Editing an antibody Fv against a Ner DNA-binding domain

The antibody covers a patch of two helices and their adjoining loops, where lysines and arginines surround a few nonpolar side chains. The patch belongs to a Ner winged helix-turn-helix DNA-binding domain-containing protein from Desulfoluna. All structures and binding outcomes here are computed, not measured.

Target sequence: MTKTSMTKDEIKKDLRAIGLRPIDLAIKAEVSRSMVSHVMAGRYPGSPVRGVIADALKKEPSDIWPPKC

Starting Fv: VH: QVQLQQSAAELARPGASVKMSCKASGYNFSFFNMHWIKQRPGQGLEWIGYIFPGDGDTEYNQKFRDKTTLTADKSSSTAYMQLSSLTSEDSAVYYCARADIGTAVLKYWGQGTLVTVSA VL: QAVVTQESALTTSPGETVTLTCRSSTGAVATSNYANWVQEKPDHLFTGLIGGTSTRAPGVPARFSGSLIGDKAALTITGAQTEDEAIYFCALIHNYRWVFGGGTKLTVL

Here is the predicted structure of the unmutated complex.
């Protein structure tokens, strides 16, 4: 009950800590930068872009966007 | 060949500021985070922060946030660190190190800049 | 803030396998912490060996390997050599910020 989603800013900072930018993910996922930004903000929970972000951070998607409960 | 050449040792008084440099060569300076690390005599390493020279974005260890300012000049391929309000606790060797993309390995280090703070 | 803990000193002999460990106060070390290993030789000669848990930097001898063992990051030197005598630091990324361990002095006799 105390675990919350990472914010968009936290995701961006985690990526920057390993030298990655949101545009690098957009290229990899073959989507627009705005789509990556939306998914980092928690929108479109069914998007495969969530998997691309999780893989880049070496986290499970549920560590970034915990299930609601 | 990647090289990180740091500026000369600094002798400073308490309360002053110093600004040191790290000149990079042998790679594209704008694409890699530049880290700054502190080593006090007889002690281990403390991470200070990094700068991404491509856009100037920084991240700091919270311990050093009010102590340090990281900047970069893309045209000279030089990263800078300024230490303010110096105390004896700031006497150390300060290193720059380049982190690789994705793996974050700190392969290349500068030779260090010694800062001595004395009354 | 997280505390990263390493053995203070280890002794090995040439040809032996030695493993250095890196523990986090916040819990088990994961690949998401991008464990980094740095070697310090005399007169402040630093070089990075491993990042991202297990990725060797170019030119690092194959006897150095990185892994996760139990709850810790580990640096294994398979067939230690006398020139491997050094201080080894690990660093972990926690919450986009880096934390160094205290370093392990490895003696090769």

HC and LC mark the antibody's heavy and light chains, each numbered sequentially; residues without either mark are the target's. Each variant is compared with the parent sequence, the best design up to that point.

1. Does a variant with lysine in place of HC Gly102 and aspartate in place of LC Tyr34 gain or lose affinity? It is predicted to lose a great deal. In the parent sequence, HC Gly102 makes a backbone hydrogen bond with Ile18, while LC Tyr34 lies against Ile18, Leu57 and Lys58 and hydrogen-bonds to the Ala56 backbone. The variant has no reliable pose. Charges may be unwelcome around Ile18, but either edit could be responsible.

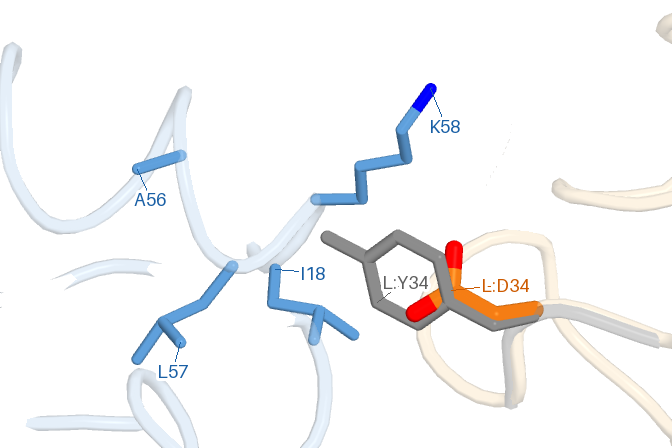
Aspartate in place of LC Tyr34, overlaid on the parent's pose near Ile18, Ala56, Leu57 and Lys58, with the old side chain gray, the new one orange and target residues blue. Dashes in these pictures mark polar contacts in a single prediction; the description keeps to bonds found in a majority of the models.

2. How would binding shift with leucine in place of LC Tyr34? It would probably strengthen, and this variant becomes the parent sequence. Leucine still meets Ile18 and Lys58 but gives up Leu57 and the Ala56 bond, suggesting that nonpolar contact matters more here than the hydroxyl. Elsewhere, HC Ile101 reaches Leu20 and hydrogen bonds form to Arg21 and Lys58, while CDR-H2 loses contacts with Arg16 and Ala17.

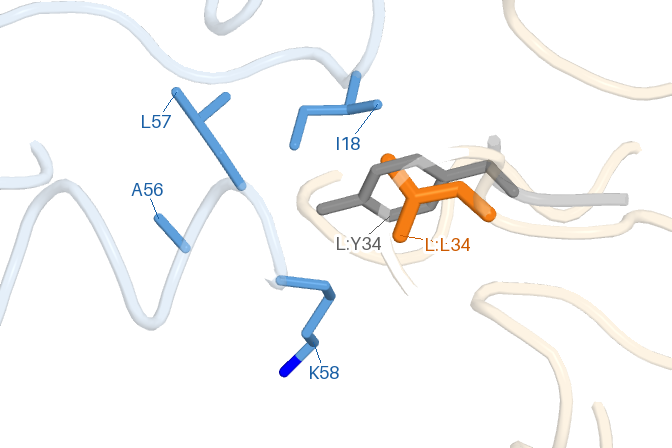
Leucine in place of LC Tyr34, with Ile18, Ala56, Leu57 and Lys58.

3. What follows from tyrosine in place of HC Phe32, lysine in place of LC Thr31 and phenylalanine in place of LC Leu34? Predicted binding improves, and all three edits carry forward. LC Phe34 regains Leu57, plausibly because a ring spans this nonpolar patch better. LC Lys31 rests against Lys58, whose backbone the threonine bonded, and HC 32 has no lasting contact either way. The lost CDR-H2 contacts return, though no single edit can claim the gain.

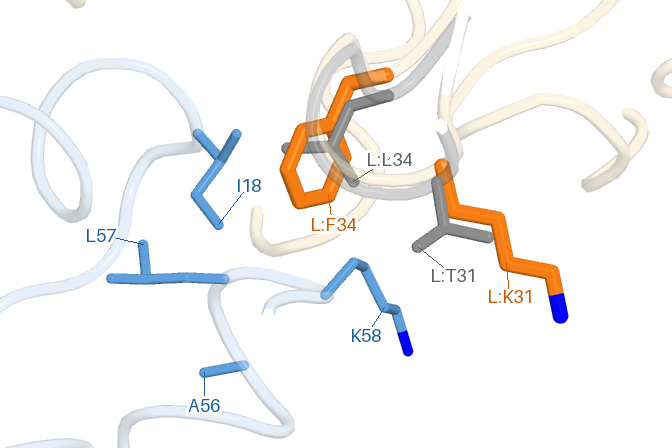
Phenylalanine in place of LC Leu34 and lysine in place of LC Thr31, with Ile18, Ala56, Leu57 and Lys58.

4. Is a variant with threonine in place of HC Glu59 and aspartate in place of LC Asn95 a poorer binder than the parent sequence? Yes, it is predicted to be far poorer. The old residues only graze Lys13 and Asp14, respectively; the new ones hold no steady contact, and the antibody changes position. Such light contacts hardly explain the drop, although both edits make the local charge less complementary.

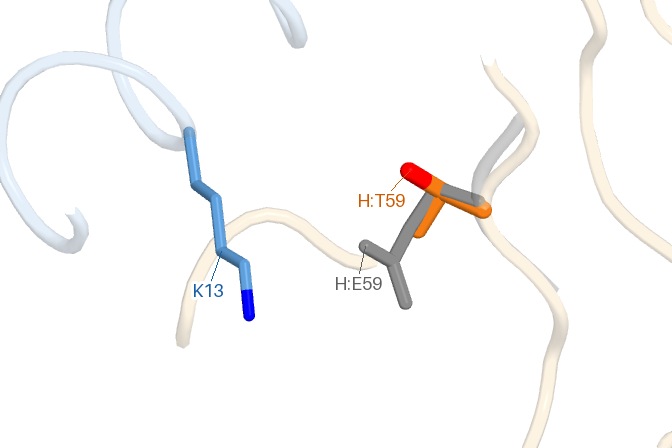
Threonine in place of HC Glu59, with Lys13.

5. Do leucine in place of HC Ala104 and tryptophan in place of LC Tyr96 do anything to binding? Yes, they weaken it in the model. Leucine meets Ile18 as alanine does, and tryptophan extends the Lys13 contact to Glu10 and Asp14. HC Ile101 picks up Gly19, but LC Ile93 leaves Ala17. The added bulk may disturb a close fit.

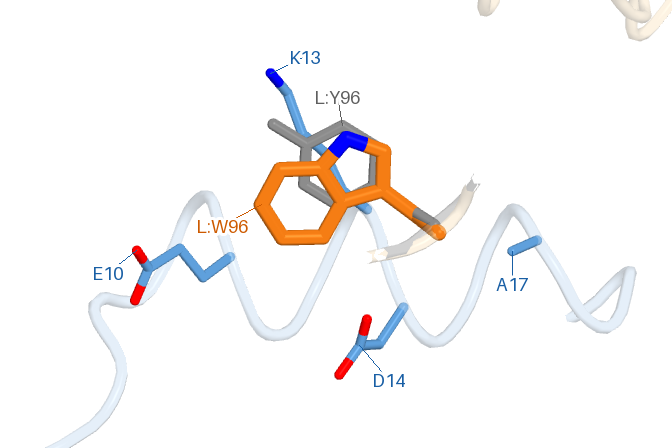
Tryptophan in place of LC Tyr96, with Glu10, Lys13, Asp14 and Ala17.

6. Is affinity gained or lost with phenylalanine in place of HC Asp57, tyrosine in place of HC Ala104 and phenylalanine in place of LC Tyr96? The prediction is a loss. HC Phe57 touches Arg16 but cannot keep the salt bridge. HC Tyr104 stays on Ile18, yet the HC Gly102 bond to that residue disappears. LC Phe96 retains Lys13 and adds a backbone bond to Asp14. The lost charge pair and crowding at Ile18 are both plausible causes.

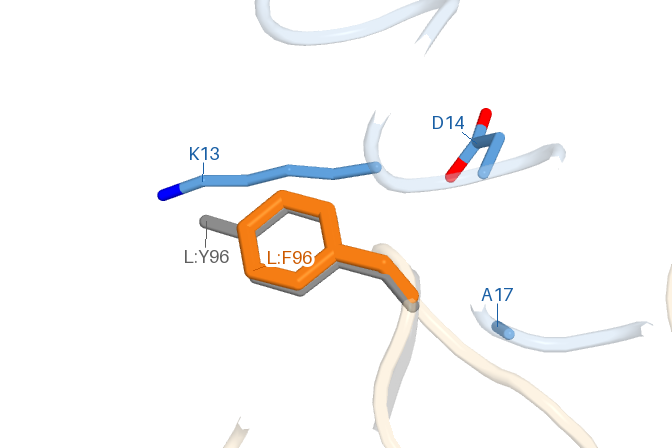
Phenylalanine in place of LC Tyr96, with Lys13, Asp14 and Ala17.

7. How would binding respond to leucine in place of LC Phe34 and aspartate in place of LC Asn95? It would likely weaken sharply. Leucine keeps Ile18 but loses Leu57 and Lys58, the pose moves, and CDR-H2 sheds contacts with Arg16 and Ala17. LC Asp95 brushes Asp14, as the asparagine does. Both variants carrying this aspartate shift and fare badly, hinting at repulsion, though it is never tested alone.

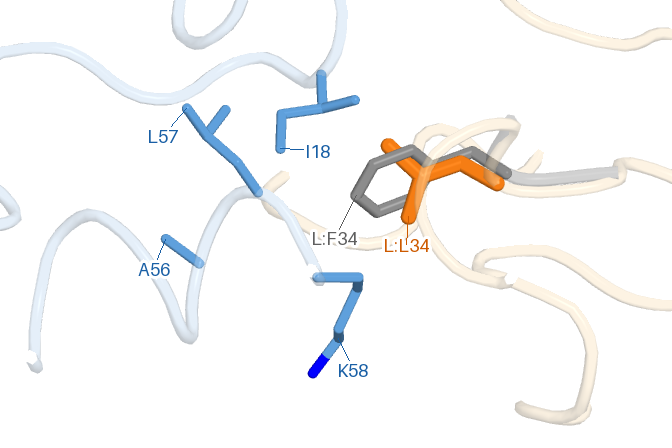
Leucine in place of LC Phe34, with Ile18, Ala56, Leu57 and Lys58.

8. What is the consequence of lysine in place of HC Asp55 and arginine in place of LC Tyr96? Computed binding is greatly reduced. The arginine keeps Lys13 and adds Ala17, a bond to the Glu10 backbone and a salt bridge with Asp14. The lysine pairs with Asp9 in exchange for the Arg16 bridge. However, HC Asp57 also ends up near Asp9, and HC Tyr50 loses Arg16 and Ala17. The new charge pairs apparently cannot repay this disruption.

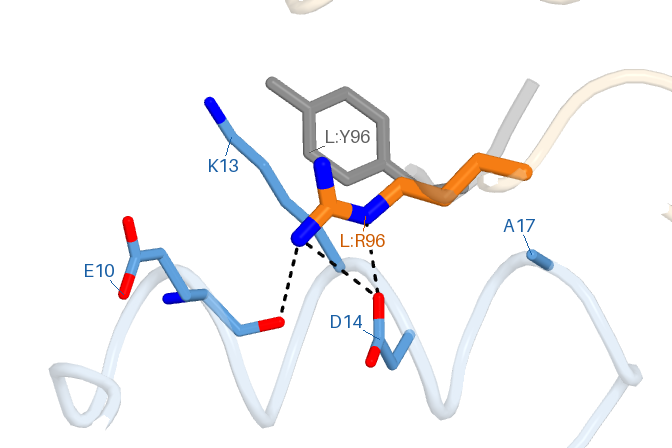
Arginine in place of LC Tyr96, with Glu10, Lys13, Asp14 and Ala17.

9. Do leucine in place of HC Tyr50, phenylalanine in place of HC Ile101 and glutamate in place of HC Gly102 make a poorer binder? Yes, according to the prediction. Leucine still touches Arg16 but, lacking a hydroxyl, loses the Ala17 bond. Phenylalanine meets Gly19 instead of Leu20. Glutamate keeps the Ile18 backbone bond, touches Leu20 and pairs with Lys28. Arg16 trades HC Asp55 for HC Glu59 as a partner. The losses seem to outweigh the gains.

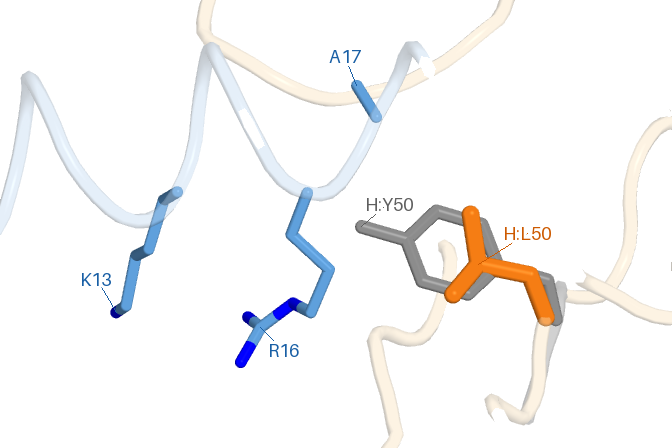
Leucine in place of HC Tyr50, with Lys13, Arg16 and Ala17.

10. Do leucine in place of HC Phe31 and aspartate in place of HC Phe52 affect binding at all? Yes, they are expected to strengthen it, giving a new parent sequence. Where the HC Phe52 ring leans on Arg16 and Arg21, aspartate forms salt bridges with both. HC Leu31 only skims Arg21, from a position that had no steady contact. Charge pairing is the likelier explanation, although the edits are not separated.

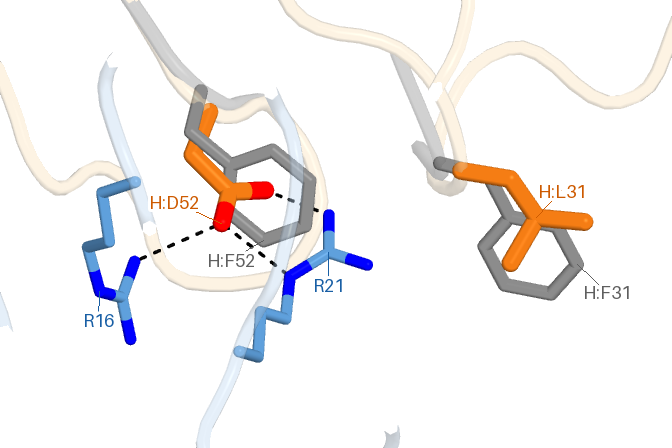
Aspartate in place of HC Phe52 and leucine in place of HC Phe31, with Arg16 and Arg21.

11. Does affinity rise or fall with serine in place of HC Glu59 and leucine in place of LC Phe34? Predicted affinity falls steeply. No trustworthy pose emerges, so new contacts cannot be read. The edits remove an acid near Lys13 and the ring that covers Ile18, Leu57 and Lys58. Leucine helped as a replacement for tyrosine, so it cannot simply be incompatible with this site.

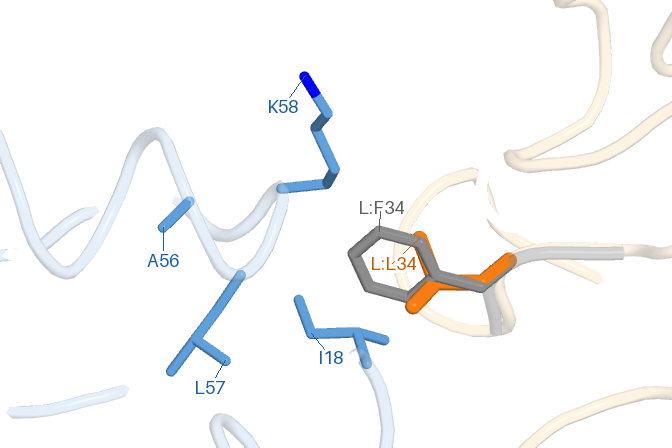
Leucine in place of LC Phe34, overlaid on the parent's pose near Ile18, Ala56, Leu57 and Lys58.

12. How would binding change with aspartate in place of both HC Gly102 and LC Tyr96? It would probably weaken greatly. HC Asp102 preserves the backbone bond to Ile18. LC Asp96 still touches Lys13, but loses the backbone bond to Asp14 and brings a like charge close to it. LC Ile93 and LC Trp98 both let go of Ala17, perhaps because repulsion pushes CDR-L3 away.

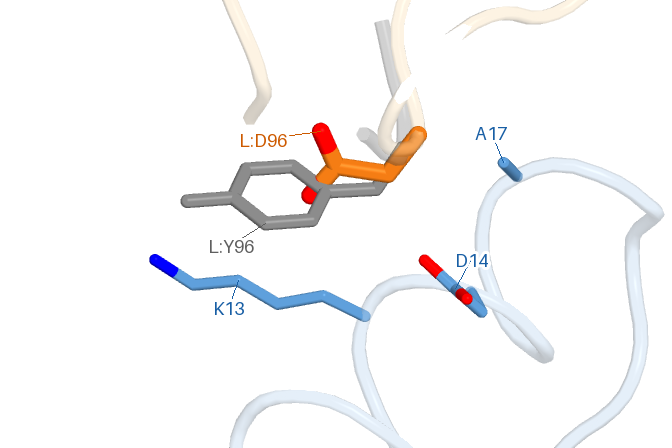
Aspartate in place of LC Tyr96, with Lys13, Asp14 and Ala17.

13. What comes of glutamate in place of both HC Asp57 and HC Asp100, with glycine in place of HC Ala104? Modelled binding is much reduced. HC Glu57 touches Arg16 without the salt bridge, suggesting that reach matters as well as charge. Glycine leaves only a faint contact where alanine's methyl sits against Ile18, and HC 100 remains marginal to Ile18. Either loss could contribute.

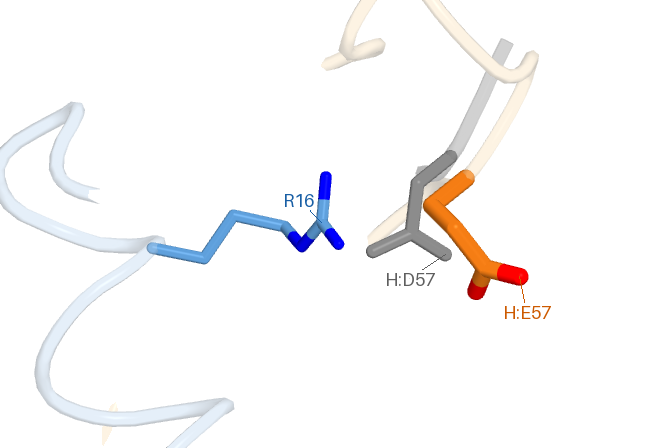
Glutamate in place of HC Asp57, with Arg16.

14. Is a variant with only aspartate in place of LC Tyr96 a poorer binder? Yes, far poorer in the prediction. It has no dependable pose, so this edit is damaging by itself. The tyrosine lies on Lys13 and bonds through its backbone to Asp14; losing the ring and placing an acid beside Asp14 probably both hurt.

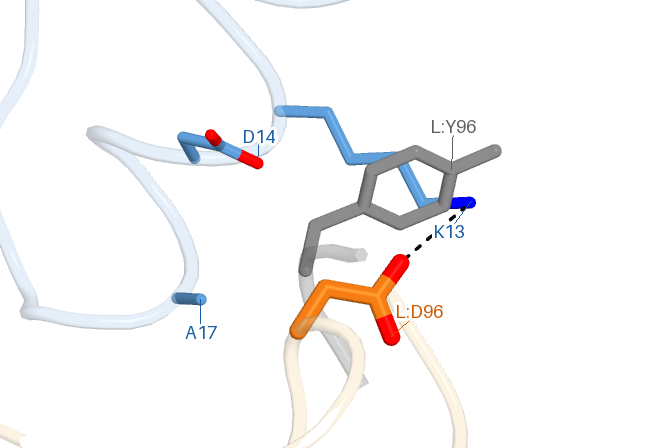
Aspartate in place of LC Tyr96, with Lys13, Asp14 and Ala17.

15. Does threonine in place of HC Ser30 do anything to binding? Not really; it is predicted to be about neutral, and the parent sequence stays. A glancing contact with Arg21 becomes a hydrogen bond from the antibody's backbone, which may be too exposed to add much.

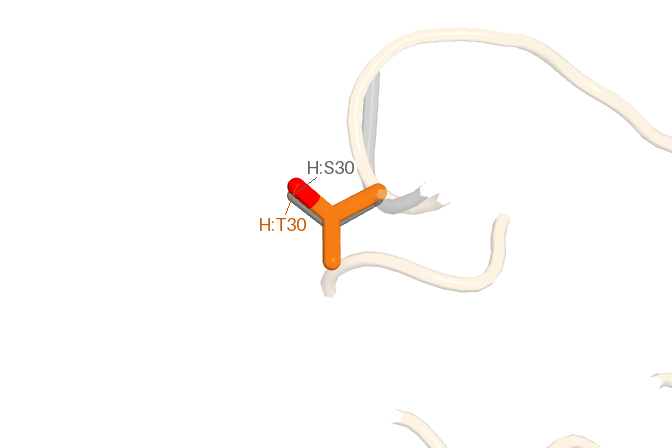
Threonine in place of HC Ser30, with no target residue near enough to draw.

16. Is affinity gained or lost with threonine in place of HC Ser30 and aspartate in place of HC Gly54? Neither; predicted affinity is about the same, and the edits are not kept. The Arg21 bond appears again, while LC Tyr96 loses its bond to Asp14. HC Asp54, replacing a glycine with no steady contact, only brushes Arg21, so its charge seems to go unused.

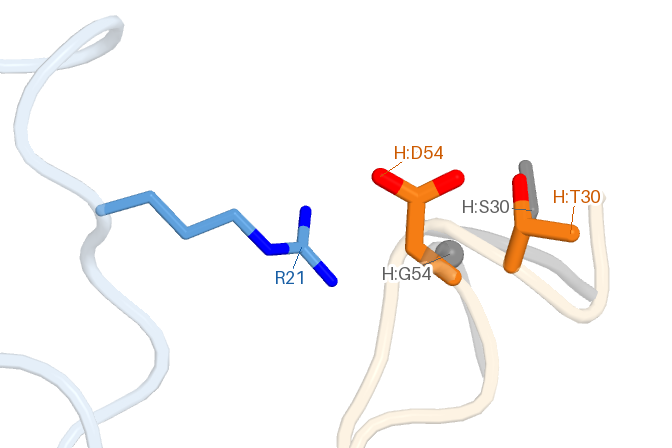
Threonine in place of HC Ser30 and aspartate in place of HC Gly54, with Arg21.

The best design is variant 10, carrying HC Leu31, HC Tyr32, HC Asp52, LC Lys31 and LC Phe34. It has a confidently modelled interface and is predicted to bind far better than the starting Fv.

Final sequence: VH: QVQLQQSAAELARPGASVKMSCKASGYNFSLYNMHWIKQRPGQGLEWIGYIDPGDGDTEYNQKFRDKTTLTADKSSSTAYMQLSSLTSEDSAVYYCARADIGTAVLKYWGQGTLVTVSA VL: QAVVTQESALTTSPGETVTLTCRSSTGAVAKSNFANWVQEKPDHLFTGLIGGTSTRAPGVPARFSGSLIGDKAALTITGAQTEDEAIYFCALIHNYRWVFGGGTKLTVL

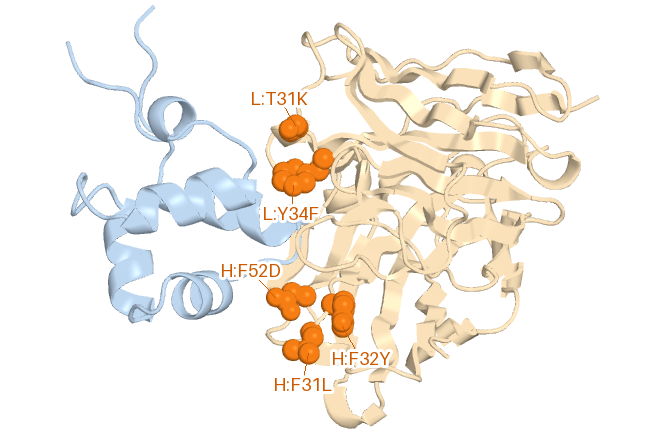
The whole final complex, with the target pale blue, the antibody pale orange and side chains that differ from the start as orange spheres.

The predictions favor short acids at HC 52, 55 and 57, all pairing with Arg16 and the first also with Arg21. They favor nonpolar cover around Ile18: phenylalanine at LC 34, which also reaches Leu57 and Lys58, a small alanine at HC 104, and HC Ile101 on nearby Leu20. The preferred design also keeps LC Tyr96 on Lys13, LC Ile93 on Ala17, and hydrogen bonds to the target's backbone from HC Asn33, HC Tyr50, HC Gly102 and LC Trp98.

The clearest thing to avoid is aspartate at LC 96, beside Asp14. On evidence from combined edits only, the predictions also discourage aspartate at LC 34 or LC 95, resizing HC Ala104, and replacing HC Asp55, HC Asp57 or HC Glu59. Extra contacts alone do not guarantee better predicted binding, especially when they displace those around Arg16, Ala17 and Ile18.